# Mutating a minibinder against yeast EAF3

The target was chromatin modification-related protein EAF3 from Saccharomyces cerevisiae.

Target sequence: GHMVDLEQEFALGGRVLAFHGPLMYEAKILKIWDPSSKMYTSIPNDKPGGSSQATKEIKPQKLGEDESIPEEIINGKSFFIHYQGWKSSWDEWVGYDRIRAYNEENIAMKKRLANEAGSTGSAPATGGVKKPHRYR

Starting binder sequence: PRLDISDEKLWEVYREVRRIYPGASELTLRRQTAAWALVAAGQQPVPERLDLYMDDIWRRVQALEAQQ

Predicted starting complex, target first:
Amino acid sequence: GHMVDLEQEFALGGRVLAFHGPLMYEAKILKIWDPSSKMYTSIPNDKPGGSSQATKEIKPQKLGEDESIPEEIINGKSFFIHYQGWKSSWDEWVGYDRIRAYNEENIAMKKRLANEAGSTGSAPATGGVKKPHRYR
Amino acid sequence: PRLDISDEKLWEVYREVRRIYPGASELTLRRQTAAWALVAAGQQPVPERLDLYMDDIWRRVQALEAQQ
Repeated sequence: GHMVDLEQEFALGGRVLAFHGPLMYEAKILKIWDPSSKMYTSIPNDKPGGSSQATKEIKPQKLGEDESIPEEIINGKSFFIHYQGWKSSWDEWVGYDRIRAYNEENIAMKKRLANEAGSTGSAPATGGVKKPHRYR
Repeated sequence: PRLDISDEKLWEVYREVRRIYPGASELTLRRQTAAWALVAAGQQPVPERLDLYMDDIWRRVQALEAQQ
């Protein structure tokens, strides 16, 4: 199945779709967590004050003191993502349950979910989307 | 500001989020509950609205949890 192609679809700097709440959003992979080494790799940081092409090393790092990966995903490959157009304060670690390949099928799903939320939600028993757009 | 959603509905949203993400960190629960609550209230869960209502939603969830 498509699980065998995960390395090719989920790379540093790659574009993905990710669930945030009941909807999907475009996102970019900033870091990838390797559960075997307990380290992550990051896209290279090209600072304006330095040479933009001088160093492009991908170095494994340990989690910082202010970083945590949810316990339910820390034992698997995990991705620190940036939602396109969102503040960086919303960047977060997600697992395979919330990340999807950036392809035509998943883009169609993103649009369908947004349309269902925007028009009228048949709330599930647990209470989901409300119907009227007139609510704030 | 206070999100226009009843405490009963907000509690239902929170319980569903916890069922979907068992063992999630508090930060994950706060973010997910806010996103689901906004949609339940008929609003778009864009960053501006998430930032605006996050604290109201979470304070209400904590109060409701203490009542259990």

Binding was never measured; every structure and outcome here is a computed prediction.

## Helix 2 and nearby positions

Step 1 made the mutation W36Y in binder helix 2, where Trp36 lay against the target's loop residues Gly21 and Pro22. W36Y seemed to enhance predicted affinity and became the reference, the design to beat. Tyr36 kept both contacts. A flat ring suits the exposed backbone of glycine and the ring of proline, though the contacts did not reveal why tyrosine did better.

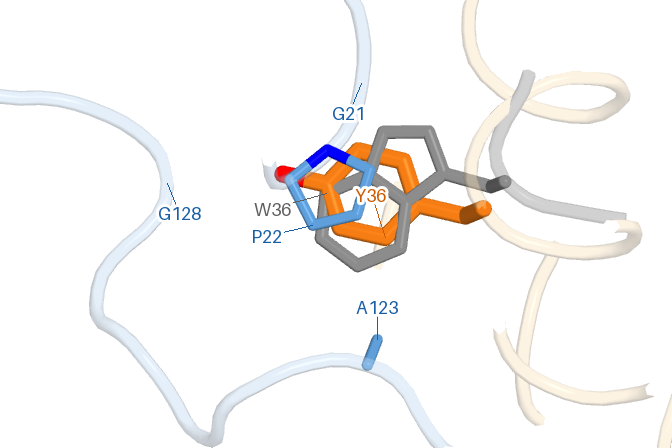
W36Y near target Gly21 and Pro22, with the old side chain gray, the new one orange and target residues blue. Here and below, any dashes link polar atoms that lie close in one sampled model; a bond that most other predictions lack is treated as absent in the text.

Step 2 tried R31E. Binder Arg31, also in helix 2, hydrogen-bonded to the backbone of target Ser89, rested on Trp90 and formed a salt bridge with Glu92. Against the reference, the variant was predicted to be far worse, and it was dropped. It could not be placed reliably on the target. Glutamate cannot donate the hydrogen bond and would face the like charge of Glu92, which probably explained the loss.

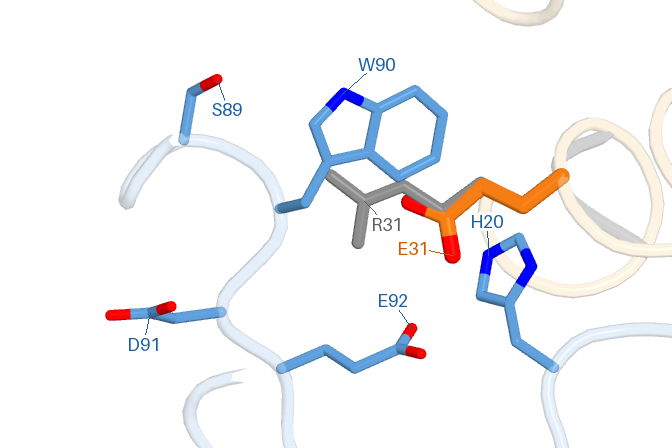
R31E laid onto the earlier design's pose, near target Ser89, Trp90 and Glu92.

Step 3 combined Q32R/L50F. Binder Gln32 hydrogen-bonded to the backbone of target Gly21, while Leu50, in helix 3, touched target His20, Trp86 and Trp90. Taken together, the mutations appeared to disfavor modelled binding and were not kept. Arg32 gained a hydrogen bond to His20 and a salt bridge with Glu92, but sat near the target's positive Arg98. Phe50 touched only the tryptophans. The binder shifted, gaining some contacts but losing those with target Arg98 and Glu72. Repulsion may have offset the new salt bridge, although neither mutation could be blamed alone.

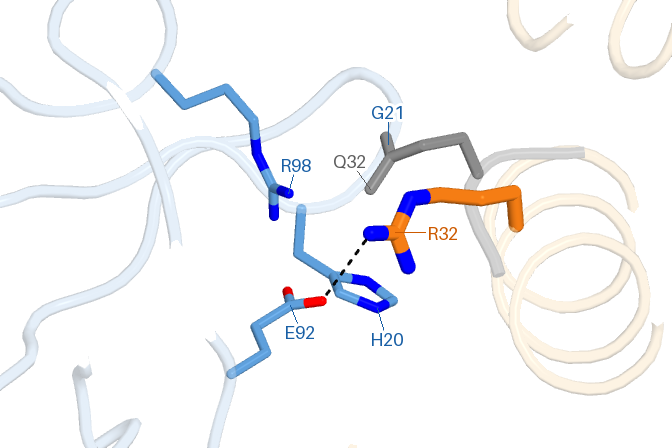
Q32R among target His20, Gly21, Glu92 and Arg98.

Step 4 made Q32T, changing only the binder glutamine that bonded to target Gly21. Under Q32T, computed affinity moved downward, so Gln32 stayed. Threonine merely grazed Gly21, and the binder again shifted, trading contacts with target Arg98 and Glu72 for backbone hydrogen bonds elsewhere. Both replacements had lost the Gly21 bond, suggesting that glutamine had the reach and polar group this site needed.

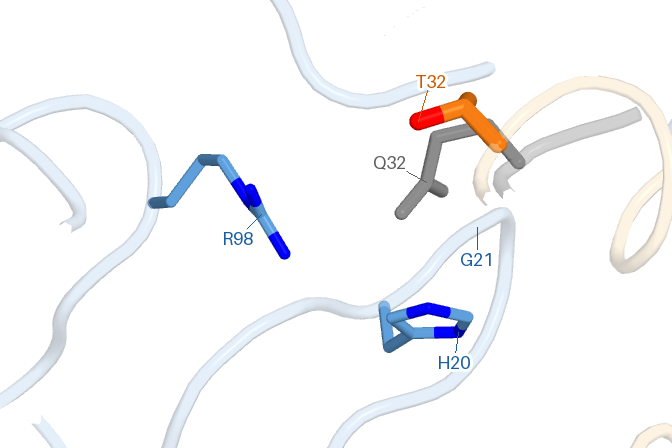
Q32T beside target His20, Gly21 and Arg98.

## The rim and the approach to helix 3

Step 5 introduced E16Q in binder helix 1, where Glu16 had no lasting contact with the target. The change seemed to do essentially nothing to predicted binding and was not carried forward. Gln16 only brushed target Pro124, so the lost charge probably lay too far out to matter.

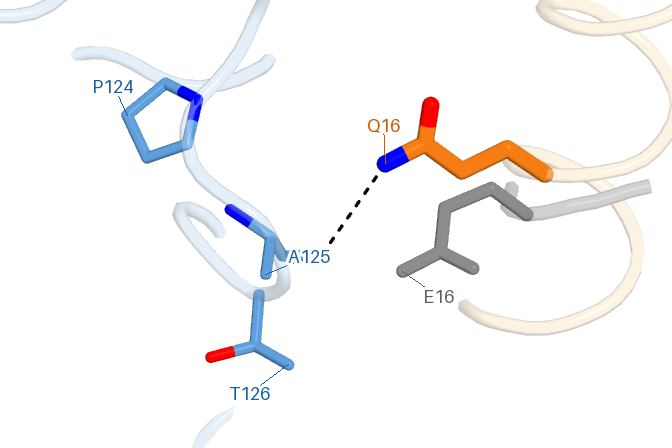
E16Q near target Pro124, Ala125 and Thr126.

Step 6 paired P45S/L50F. Binder Pro45, in the loop before helix 3, lay against target Leu23, and Leu50 met His20, Trp86 and Trp90. The pair seemed to diminish predicted affinity sharply and was discarded. No dependable complex emerged. Serine lacks proline's rigidity and nonpolar ring, and phenylalanine may have crowded the tryptophans, but their effects could not be separated.

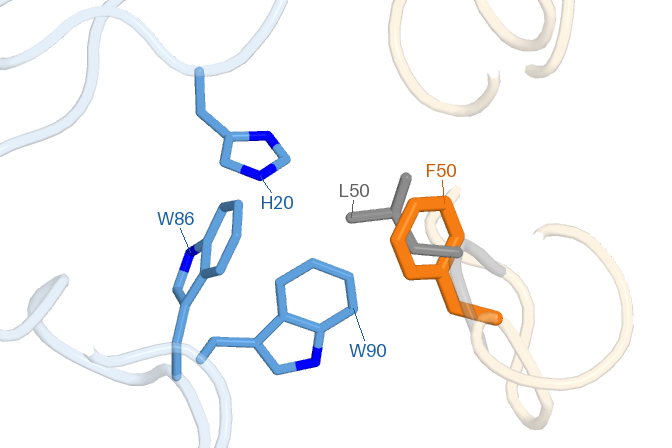
L50F laid onto the earlier design's pose, near target His20, Trp86 and Trp90.

Step 7 tested A40I in binder helix 2, where Ala40 scarcely reached target Ala123. The prediction came out far worse than for the reference, and alanine was retained. Ile40 pressed against Ala123, but binder Ser25 lost its backbone hydrogen bond to target Glu72, and Leu50 left His20. The branched side chain may have been too bulky, although these modest changes did not explain so large a drop.

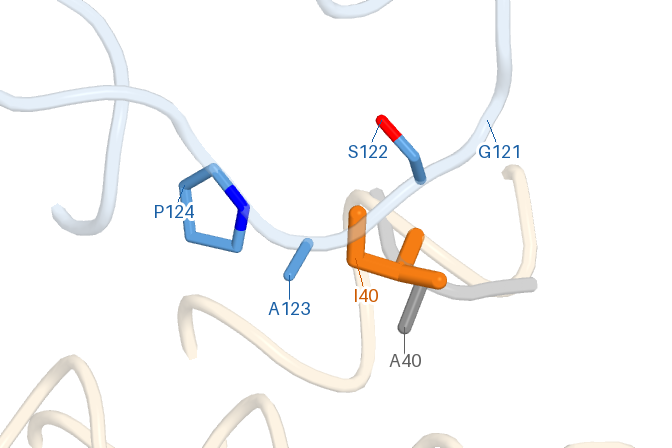
A40I beside target Gly121, Ser122, Ala123 and Pro124.

## Helix 3 and the aromatic patches

Step 8 made D51E in binder helix 3. In the reference, Asp51 formed a salt bridge with target Lys87 and touched Trp90. Taken on its own, D51E appeared to favor modelled binding, and W36Y/D51E became the reference. Glu51 kept both interactions and also hydrogen-bonded to Trp90, while binder Leu50 lost target His20 and binder Met54 lost Trp90. Aspartate had made that hydrogen bond in the starting design, so the extra methylene probably just made it easier to bond and pack at once.

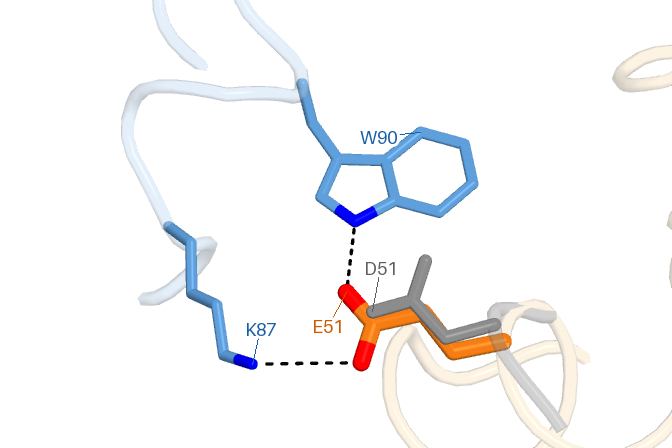
D51E with target Lys87 and Trp90.

Step 9 tried L50Y, replacing the binder leucine that now rested on target Trp86 and Trp90. Under L50Y, computed affinity fell steeply, so Leu50 remained. Tyr50 touched His20 and Trp90 but not Trp86, the binder moved, and Glu51 lost its hydrogen bond to Trp90. A large, polar-tipped ring apparently fitted this patch less well than a compact aliphatic side chain.

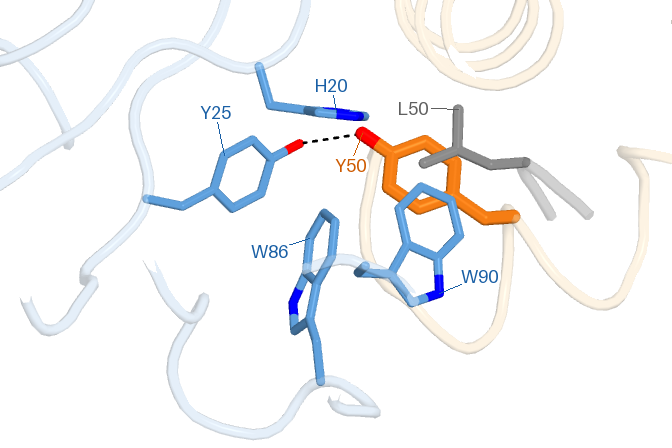
L50Y among target His20, Tyr25, Trp86 and Trp90.

Step 10 introduced Y36I, where the binder's tyrosine covered target Gly21 and Pro22. The change seemed to hurt predicted binding badly and was rejected. The model could not settle on a bound arrangement. Since tryptophan and tyrosine had both been accommodated, this surface probably needed a broad aromatic face, and hydrophobicity alone was not enough.

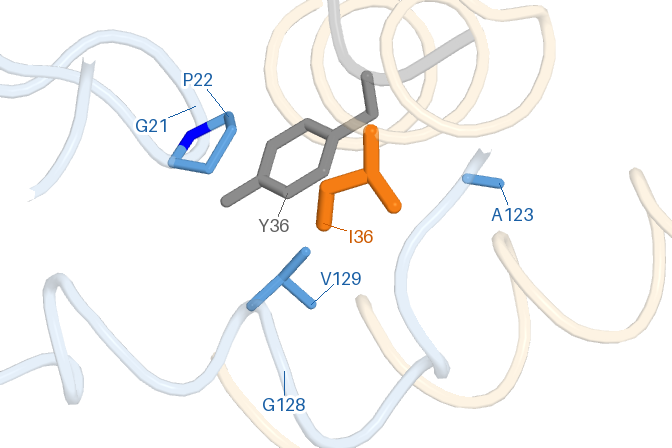
Y36I near target Gly21 and Pro22.

Step 11 combined L27E/E51D. Binder Leu27, in helix 2, had no regular partner on the target, while Glu51 bridged to target Lys87 and both bonded to and leaned on Trp90. The pair seemed to diminish predicted affinity and was set aside. Glu27 also stayed clear of the target. Asp51 kept the salt bridge and hydrogen bond but lost the packing, although binder Arg31 and Met54 gained contacts with Trp90. This agreed with the preference for glutamate in step 8, without ruling out a cost from L27E.

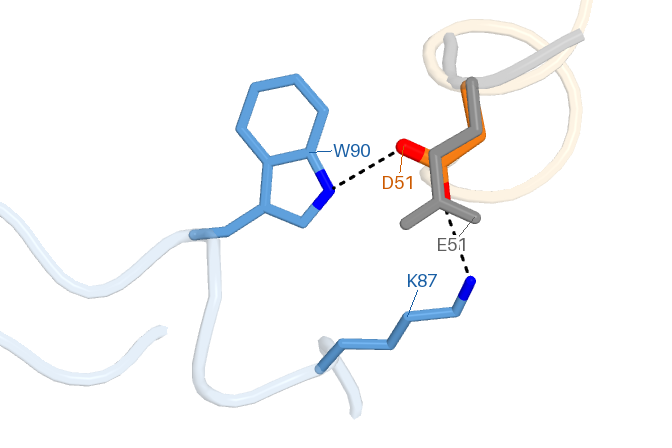
E51D with target Lys87 and Trp90.

Step 12 tested E16D/L50F. Binder Glu16 just skimmed target Lys131 in this reference, and Leu50 sat on Trp86 and Trp90. The variant was predicted to be worse than the reference, which stood. Asp16 made no persistent contact, while Phe50 reached His20 as well as both tryptophans. Binder Pro45 gained a backbone hydrogen bond to target Tyr25, but Glu51 lost its bond to Trp90. That loss echoed L50Y and hinted that a ring here disturbed its neighbor, though L50F was never tested alone.

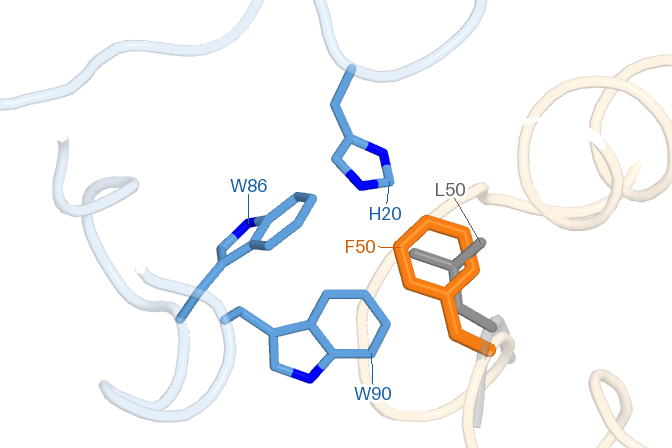
L50F among target His20, Trp86 and Trp90.

## The connecting loop and outlying positions

Step 13 made Q44N/E65L. Binder Gln44, in the loop before helix 3, had only a glancing contact with target Gly118, and Glu65, late in that helix, had no stable one. Taken as a pair, the mutations appeared to favor modelled binding, and both joined the reference. Neither new residue engaged the target consistently, so the contacts did not explain the gain, and neither could be given the credit.

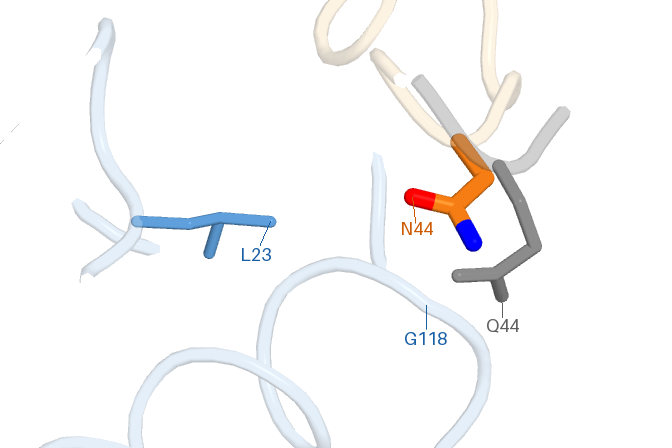
Q44N near target Leu23 and Gly118.

Step 14 tried P45Y, replacing the binder proline that lay against target Leu23. Under P45Y, computed affinity dropped sharply, and proline was kept. As with P45S/L50F, no trustworthy placement was found. Failures with both a small and a large replacement suggested that proline's hold on the loop shape mattered along with its nonpolar contact.

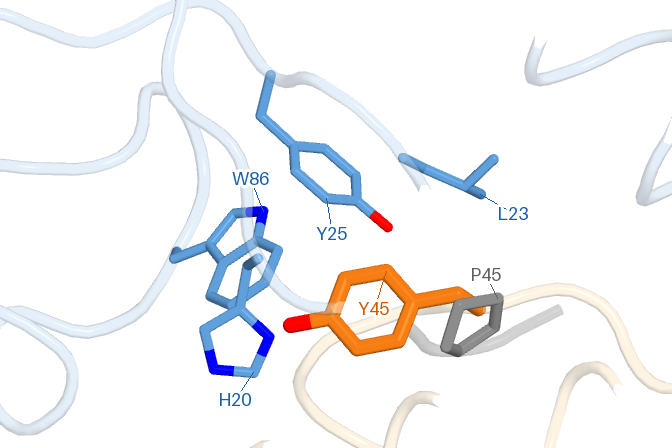
P45Y laid onto the earlier design's pose, near target His20, Leu23, Tyr25 and Trp86.

Step 15 paired T28K/E51L. Binder Thr28, in helix 2, lightly touched target Glu72, while Glu51 held Lys87 and Trp90. The change seemed to hurt predicted binding severely and was not adopted. The binder docked in a different way, with neither new residue in sustained contact. Leucine could form neither the salt bridge nor the hydrogen bond, a plausible cause, but T28K may also have contributed.

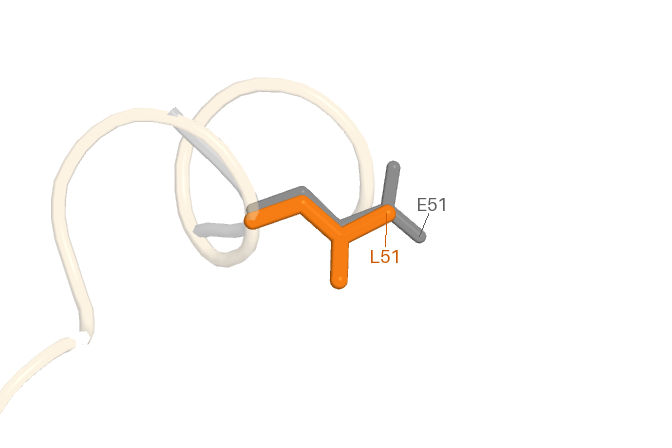
E51L with the old binder laid onto the new pose, and no target residue close enough to be drawn.

Step 16 introduced R19K/Q43L. Neither binder Arg19, in helix 1, nor Gln43, in the loop before helix 3, stayed in touch with the target. The pair seemed to diminish predicted affinity greatly, and the reference was unchanged. The new residues made no lasting contacts either, yet the binder shifted, and its Val39 exchanged target Ala117 for Leu23. An indirect effect on the binder's shape was possible, but the contacts left the size of the loss unexplained.

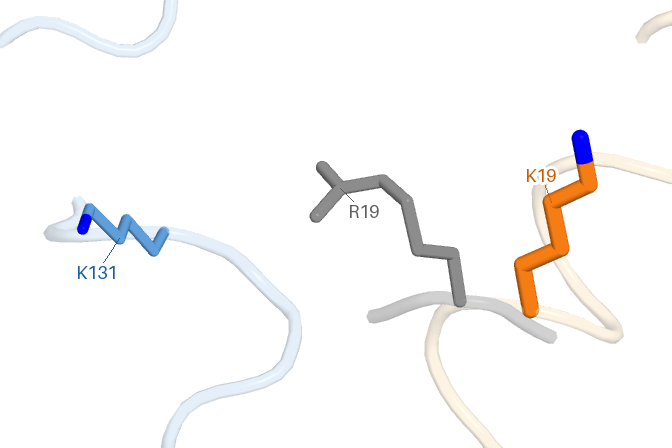
R19K near target Lys131.

## The interface as a whole

The best design carried W36Y/Q44N/D51E/E65L. It was predicted to bind far better than the starting design, with a confidently modelled interface.

Final binder sequence: PRLDISDEKLWEVYREVRRIYPGASELTLRRQTAAYALVAAGQNPVPERLELYMDDIWRRVQALLAQQ

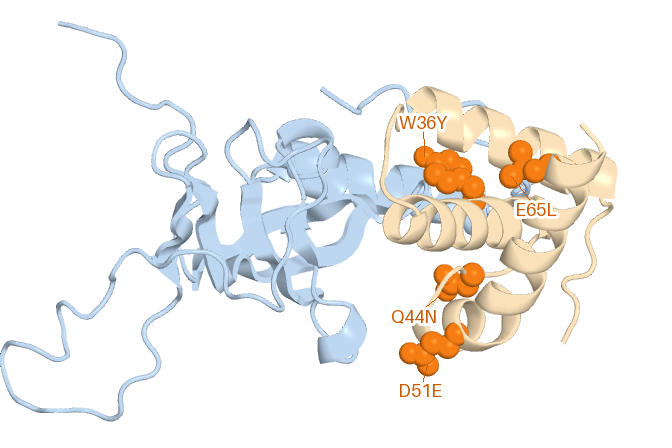
The final complex, with the target pale blue, the binder pale orange and side chains that differ from the start as orange spheres.

On binder helix 2, the predictions favored positively charged Arg31 facing target Ser89, Trp90 and Glu92, the amide of Gln32 bonding to the Gly21 backbone, and an aromatic residue at 36, preferably tyrosine, over Gly21 and Pro22. Beyond that helix, they favored rigid Pro45 against target Leu23, aliphatic Leu50 on Trp86 and Trp90, and the longer acid, Glu51, reaching Lys87 and Trp90.

Supporting contacts, never tested by mutation, joined binder Tyr21 to target Arg98, Ala35 to His20, Val39 to Pro22 and Ala117, Pro47 to both tryptophans, and Met54 to Trp90 once more.

The predictions argued against an acid at binder position 31, threonine at 32, isoleucine at 36 or 40, and tyrosine at 45 or 50. Less firmly, because the mutations came in pairs, they discouraged arginine at 32, serine at 45, phenylalanine at 50 and leucine at 51. Positions without direct contacts also called for care, since changes there moved predicted affinity in both directions.